# Nanobody mutations at the interface with a DUF721 protein

The target is a DUF721 domain-containing protein from Candidatus Yanofskybacteria.

Target sequence: MFKSIGIITEKRKNFFKNRITKDNSVKDAMEEFLNIFFIKEKKLFKNKITVVISGNNLIISAPNKIVANEMAMRIGELTMIFKKKNLLFDRVIIK

Starting nanobody, numbered sequentially: QVQLVESGGGLVQAGGSLRLSCAASGSISSFILMGWYRQAPGKQRELVAVIDSRGSPHYADSVEGRSTISSDNAKNTVYLQLSSLKPEDTAVYYCNAVRRDSDNPLAVYHYWGQGTQVTVSS

Folding the sequences together gives this model.
Amino acid sequence: MFKSIGIITEKRKNFFKNRITKDNSVKDAMEEFLNIFFIKEKKLFKNKITVVISGNNLIISAPNKIVANEMAMRIGELTMIFKKKNLLFDRVIIK
Amino acid sequence: QVQLVESGGGLVQAGGSLRLSCAASGSISSFILMGWYRQAPGKQRELVAVIDSRGSPHYADSVEGRSTISSDNAKNTVYLQLSSLKPEDTAVYYCNAVRRDSDNPLAVYHYWGQGTQVTVSS
């Protein structure tokens, strides 16, 4: 019984560790993206752009629709940064 | 709604070449990016090559200089030519395409093929 429970717990620990690493890699990718395309505005946006990973979906929350639209115009470049970091998603949504 | 079908995989000796094809069920001009990933046993899926809608390619360091990605809009097909193949190129190769959602321009979707096995013997 303890071995079964221990195996399940270890698998859950590895899952959460991998998720934390993926979250950090997404944050790094977003920082790189902002440095390339929004360098003058980066300080204004620093704590106002958030990312949430839900399964294989990524949700990026922008501070307003103007920023969301500007990010969407560059979504191909952001997707390339994700691909270079081996960040795989089924769906990416900007809000 | 989009189907991607890979072909061209198989067994090849080290130093040989293969051409992988990915046929899309719709116009490939509608995709922002198309490309190839691979996954070896026990490893994570990794980028091999990607091409944008303008025909501009990007290659992973591991295949740069030995691969060519290209597209044929008339056939809705993307190709990956691999040469100077090494045993470490052994993997399942997956086609990937990225398209902006037609109803929500703030969303993009990734589509994946089923994969084709490439095995490189020494």

All structures and binding effects described here are predicted by computation, not measured.

## The CDR3 strand and the CDR2 flank

The first mutant, V108→D/H110→K, is predicted to bind far worse than the starting design. In the original CDR3, V108 rests against target I75 and V92, H110 lies against target F89 and D90, and both form backbone hydrogen bonds with the target. The mutant cannot be placed reliably, but putting charges beside these nonpolar side chains is probably costly.

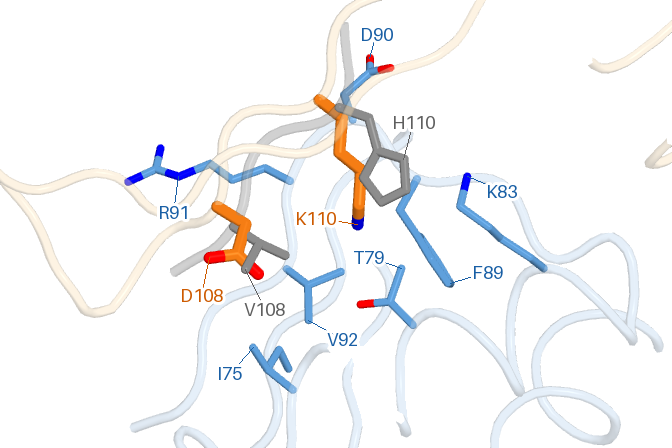
V108→D/H110→K laid onto the starting pose near target I75, F89, D90 and V92, with old side chains gray, new ones orange and target residues blue. The close-ups each come from a single predicted structure, whose polar contacts are dashed; the description keeps to bonds found in a majority of the models.

The predicted outcome for N96→Y/L106→F, against the current lead (still the starting design), is a large loss. In CDR3, N96 hydrogen-bonds to target K83, while L106 contacts target A68 and I94 and pairs with the I94 backbone. The mutant's position is uncertain, so crowding near K83 by tyrosine is only one possible cause.

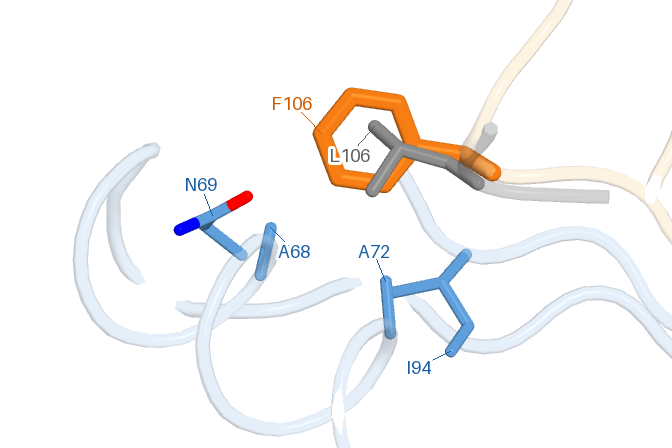
L106→F beside target A68, N69, A72 and I94.

The predicted affinity of H58→Y/L106→Y comes out ahead, and this mutant becomes the current lead. In CDR2, Y58 keeps the histidine's contacts with target M80 and K84. Y106 retains the leucine's interactions, extends to target N69 and A72, and hydrogen-bonds to N69. Binder L33 also gains contact with target M80. A broad ring with a polar tip seems to suit the site around 106, although either mutation could contribute.

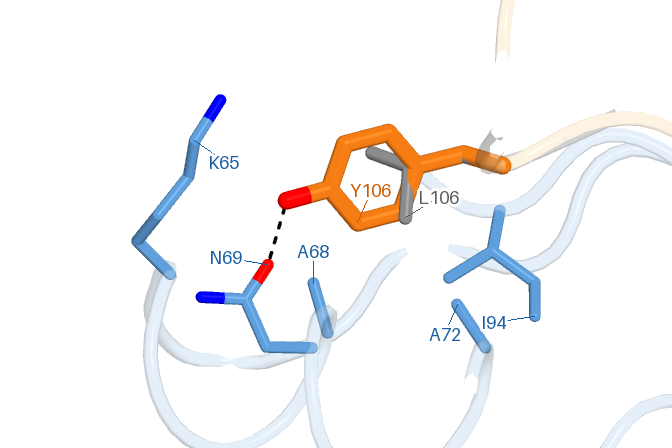
L106→Y among target A68, N69, A72 and I94.

For Y58→A/Y106→Q, the predicted binding verdict is much worsened. No dependable complex emerges. Alanine removes the ring beside target M80 and K84, and glutamine, though able to hydrogen-bond, offers little nonpolar surface to target A68, A72 and I94.

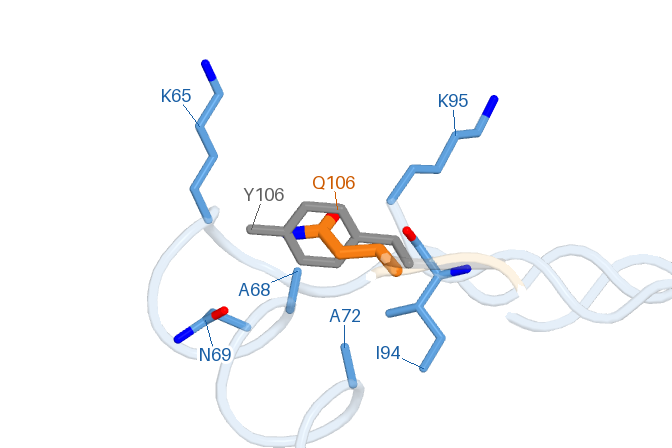
Y106→Q near target A68, N69, A72 and I94.

Y106→P/Y109→F is predicted to bind far worse than the current lead. P106 keeps the backbone bond to target I94, but its short ring contacts only A72, and the hydrogen bond to N69 disappears. F109, also in CDR3, still lies against target R91 but lacks the hydroxyl that bonded to it. New contacts from binder R100 and P105 to target I75 and I93, respectively, apparently do not compensate.

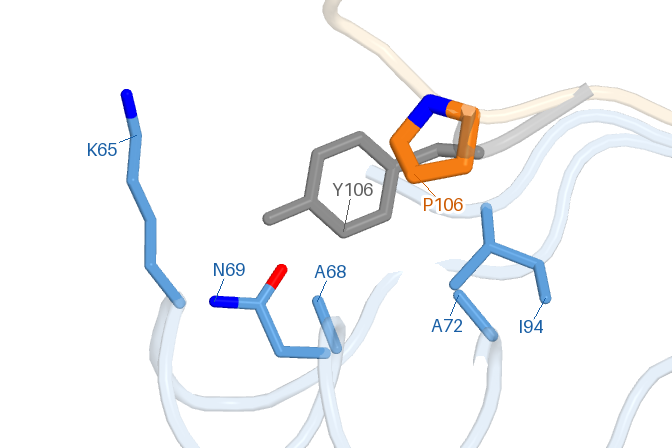
Y106→P with target A68, N69, A72 and I94.

For Y106→N/H110→R, the computed outcome relative to the current lead is a large loss. Asparagine is much smaller than the tyrosine spanning target A68 to I94, and arginine replaces the ring against target F89 with a flexible, charged chain. The binding geometry is unresolved, so neither effect can be confirmed.

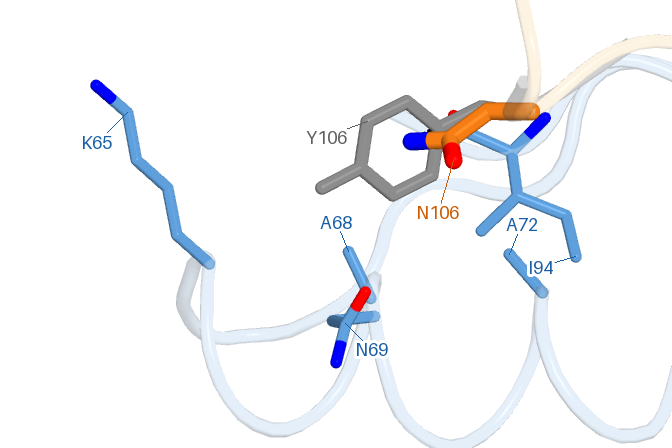
Y106→N facing target A68, N69, A72 and I94.

Set against the current lead, V98→M/Y106→S comes out far behind in predicted affinity, with no credible placement. Methionine may be too long where V98 of CDR3 meets target T79. Serine keeps a hydroxyl at 106, but holds it close to the backbone and supplies no ring for packing.

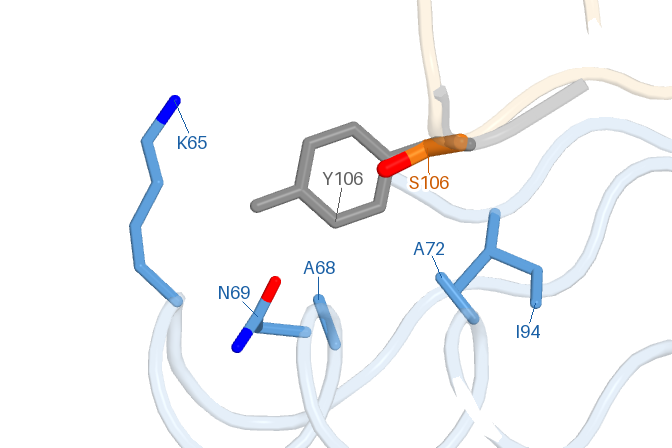
Y106→S alongside target A68, N69, A72 and I94.

Predicted binding for Y58→L/Y106→F is much worsened. L58 still contacts target M80 and K84, and F106 preserves all of the tyrosine's interactions except the hydrogen bond to target N69. That hydroxyl may matter, or leucine may fit less well at 58. So modest a change in contacts does not fully explain so large a loss.

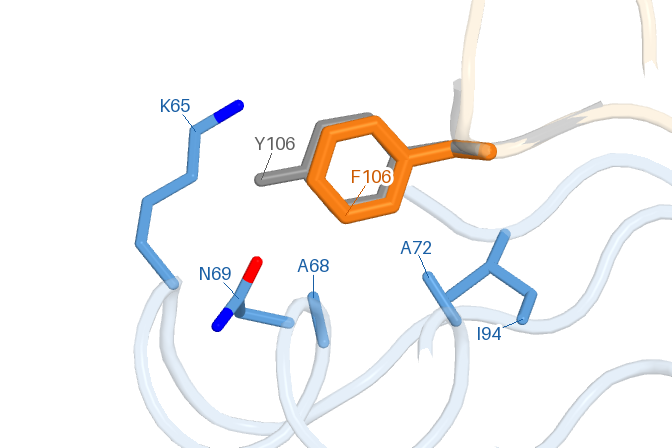
Y106→F against target A68, N69, A72 and I94.

## The target helix and the adjoining loop

I32→L/H110→Y is predicted to bind better and becomes the current lead. In CDR1, I32 only grazes target G76, and L32 is similarly peripheral at I75 and G76. Y110 keeps the histidine's contacts with target F89 and D90, including the backbone bond, and also reaches T79 on the helix. This extra reach is a plausible, though unisolated, source of the gain, which comes despite binder Y58 losing contact with target M80.

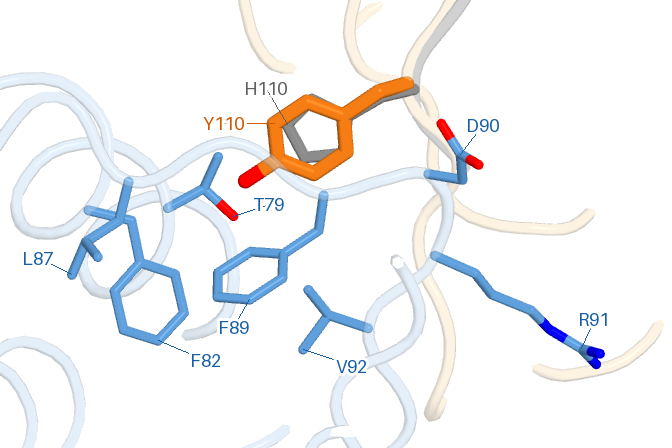
H110→Y near target T79, F89 and D90.

With this current lead as the comparison, the predicted outcome for Y58→E/Y110→R is a large loss. Glutamate could in principle pair with target K84, and arginine with target D90, yet the model settles on no reliable arrangement. Complementary charge appears insufficient to replace the packing of the two rings.

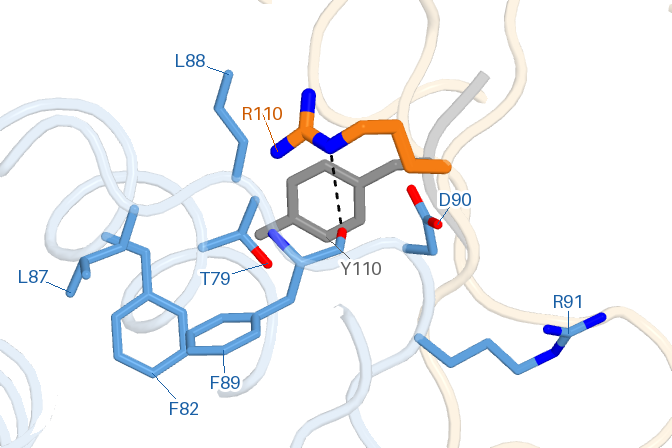
Y110→R beside target T79, F89 and D90.

The modelled affinity of Y106→N/V108→R falls far behind the current lead, and its orientation is uncertain. Besides shrinking the side chain at target A68 and I94, it sends a long, charged group toward target I75 and V92. Aspartate at 108 also accompanied a large loss, suggesting that this site disfavors either charge.

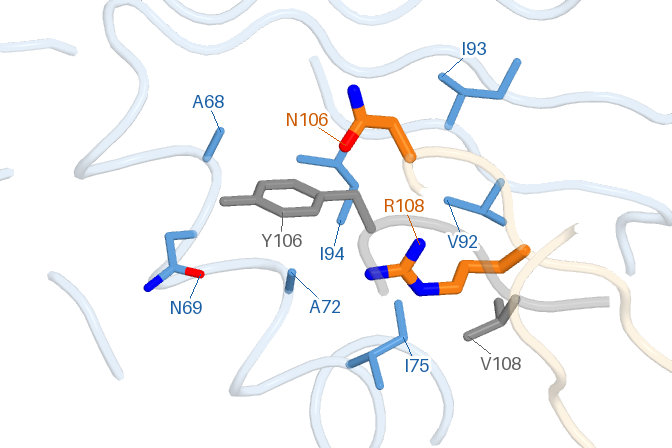
Y106→N/V108→R near target A68, A72, I75, V92 and I94.

The computed binding verdict for V50→D/R100→L is worsened. D50 in CDR2 keeps the valine's contact with target M80 and forms a salt bridge with K83, while framework Y37 trades its hydrogen bond to K83 for packing. L100 loses the arginine's hydrogen bond to the target A72 backbone and merely brushes I75. Binder Y58 regains target M80, and binder D101 pairs with target R91. The lost hydrogen bonds, or the cost of shielding a carboxylate beside methionine, may outweigh these additions.

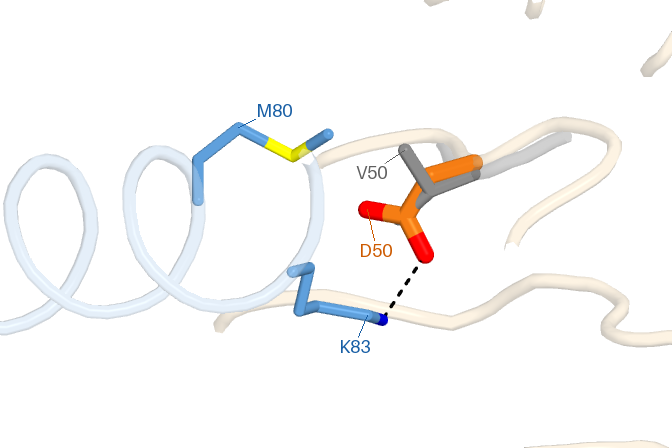
V50→D next to target M80 and K83.

L33→Y/Y106→V is predicted to bind far worse than the current lead. In CDR1, Y33 retains the leucine's contacts with target T79, M80 and K83 and adds packing and a hydrogen bond to the G76 backbone. Binder Y58 again reaches target M80. V106, however, keeps only the target A72 contact and the backbone bond to I94. Its resemblance to P106 points to lost coverage as the likelier cause.

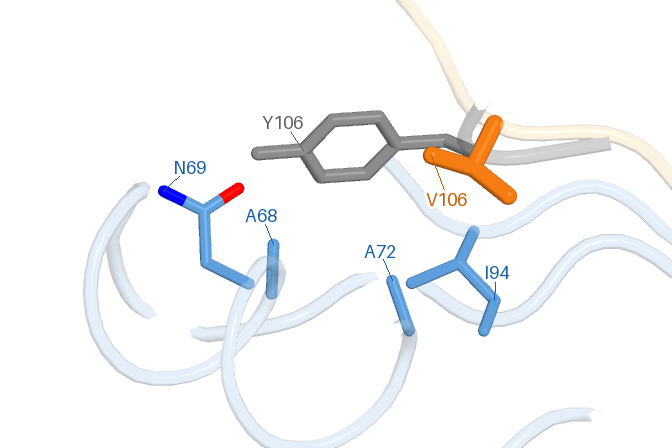
Y106→V with target A68, N69, A72 and I94.

For Y109→G/Y110→R, the predicted outcome is a large loss. R110 gives up target T79 but keeps F89 and D90, reaches L88, hydrogen-bonds to the F89 backbone and forms a salt bridge with D90. Binder D101 also pairs with target R91. G109 loses the tyrosine's hydrogen bond to R91 and scarcely meets the target. Glycine may loosen the strand, and exposed salt bridges often contribute little in water.

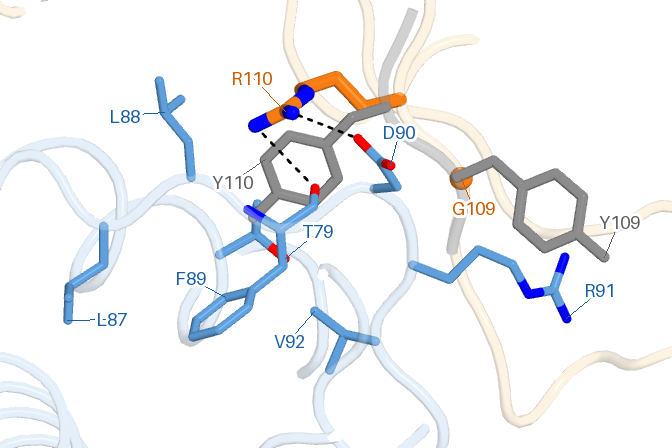
Y109→G/Y110→R around target L88, F89, D90 and R91.

In predicted affinity, L32→T/Y106→E comes out far behind the current lead and lacks a trustworthy placement. Since L32 makes only glancing contact with target I75 and G76, suspicion falls mainly on glutamate, which replaces the ring beside target A68, A72 and I94 with a charge.

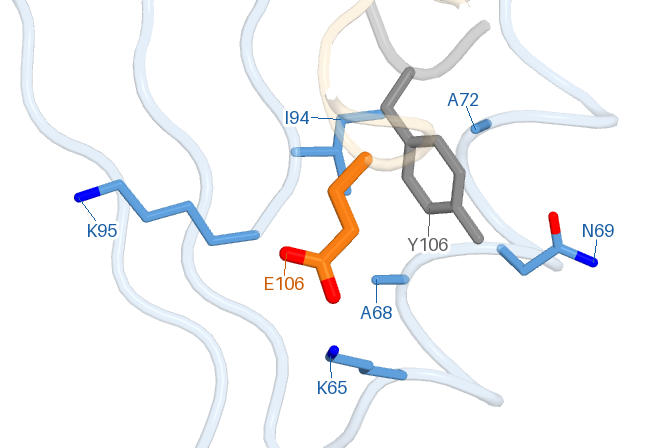
Y106→E near target K65, A68, N69, A72 and I94.

## Around target K83 and along CDR3

The predicted verdict for L33→N/N96→R is much worsened binding, with no well-defined complex. Asparagine makes the contact with target T79, M80 and K83 more polar. Arginine replaces a hydrogen-bond partner of K83 with a bulky like charge, so repulsion is a reasonable explanation.

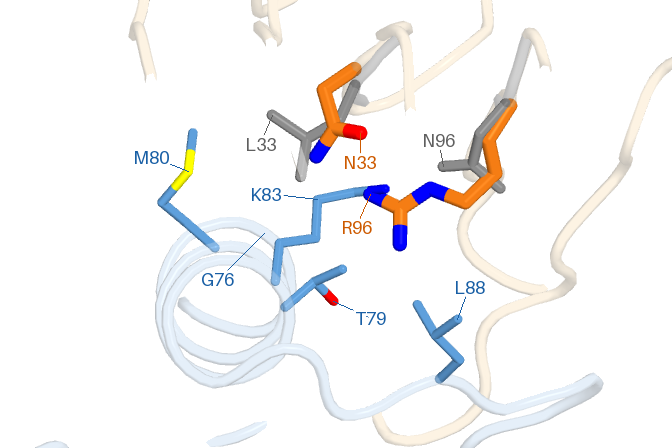
L33→N/N96→R laid onto the current lead's pose near target T79, M80 and K83.

N96→D/V98→T is predicted to bind about as well as the current lead and is not carried forward. D96 turns the hydrogen bond with target K83 into a salt bridge, and T98, shaped like valine, stays against target T79. Binder Y110 gains target V92, but binder Y37 loses its hydrogen bond to K83 and binder A107 leaves target I93. These changes may roughly cancel.

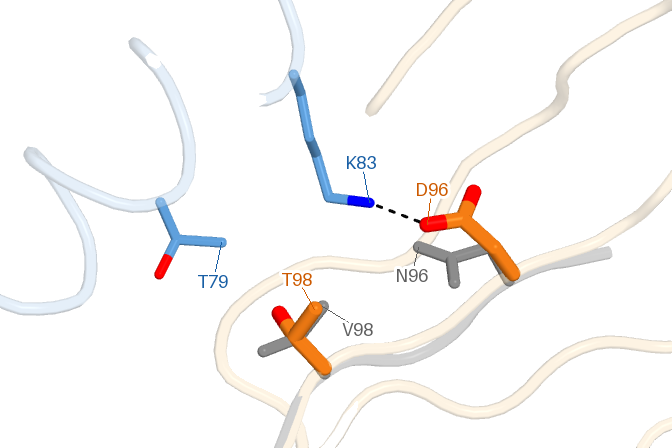
N96→D/V98→T beside target T79 and K83.

The computed outcome for R100→Y/Y106→G, compared with the current lead, is a large loss. Tyrosine replaces the arginine that bonds to the target A72 backbone, while glycine removes the side chain covering A68, N69, A72 and I94. The geometry is too uncertain to apportion the effect.

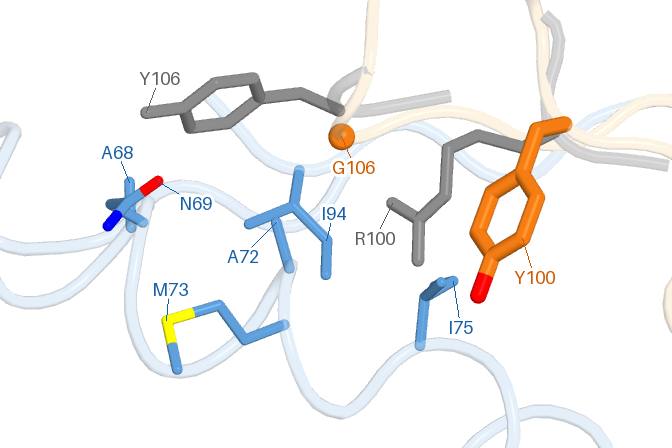
R100→Y/Y106→G near target A68, N69, A72 and I94.

The predicted affinity of L33→N/Y109→N comes out ahead, making it the current lead. N33 keeps the leucine's contacts with target M80 and K83 and hydrogen-bonds to T79 and K83. N109 gives up packing against target R91 but still hydrogen-bonds to it, and binder D101 adds a salt bridge there. Binder D52 gains target M80, while binder Y37 exchanges its K83 hydrogen bond for packing. The mutations are not separated, but the result suggests that arginine at 96 drove the earlier loss with L33→N.

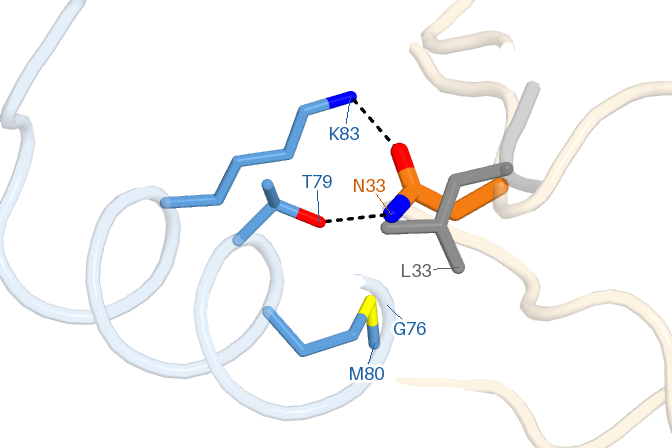
L33→N with target G76, T79, M80 and K83.

## The complete interface

The best design overall carries I32→L/L33→N/H58→Y/L106→Y/Y109→N/H110→Y and is predicted to bind far better than the start.

Final sequence: QVQLVESGGGLVQAGGSLRLSCAASGSISSFLNMGWYRQAPGKQRELVAVIDSRGSPYYADSVEGRSTISSDNAKNTVYLQLSSLKPEDTAVYYCNAVRRDSDNPYAVNYYWGQGTQVTVSS

Its interface is modelled with confidence, although some details differ from earlier models: binder Y106 no longer hydrogen-bonds to target N69, and binder Y110 contacts target V92 instead of T79.

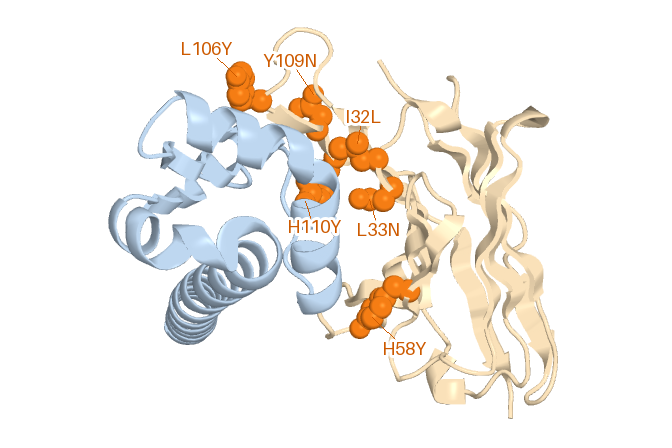
The final complex, with the target pale blue, the binder pale orange and side chains that differ from the start as orange spheres.

The predictions favor a CDR3 whose backbone at 106, 108 and 110 pairs with target I94, V92 and D90. They favor tyrosine at 106 to cover target A68, N69, A72 and I94, a compact nonpolar residue at 108 against I75 and V92, and tyrosine at 110 beside F89. Binder 109 appears to need a hydrogen-bond partner for target R91 more than it needs a ring.

Along the target helix, the models favor small polar residues at binder 33 and 96 around K83, with aspartate tolerated at 96. They also retain binder V50 against target M80, Y58 against K84, a valine-sized residue at 98 against T79 and R100 at the A72 backbone. Framework Y37, R45 and W112 surround target L88.

Because mutations were made in pairs, individual preferences remain inferences. The predictions argue against replacing tyrosine at 106, placing charge at 108 or positive charge at 110, adding bulk at 96, and trading well-packed side chains for salt bridges.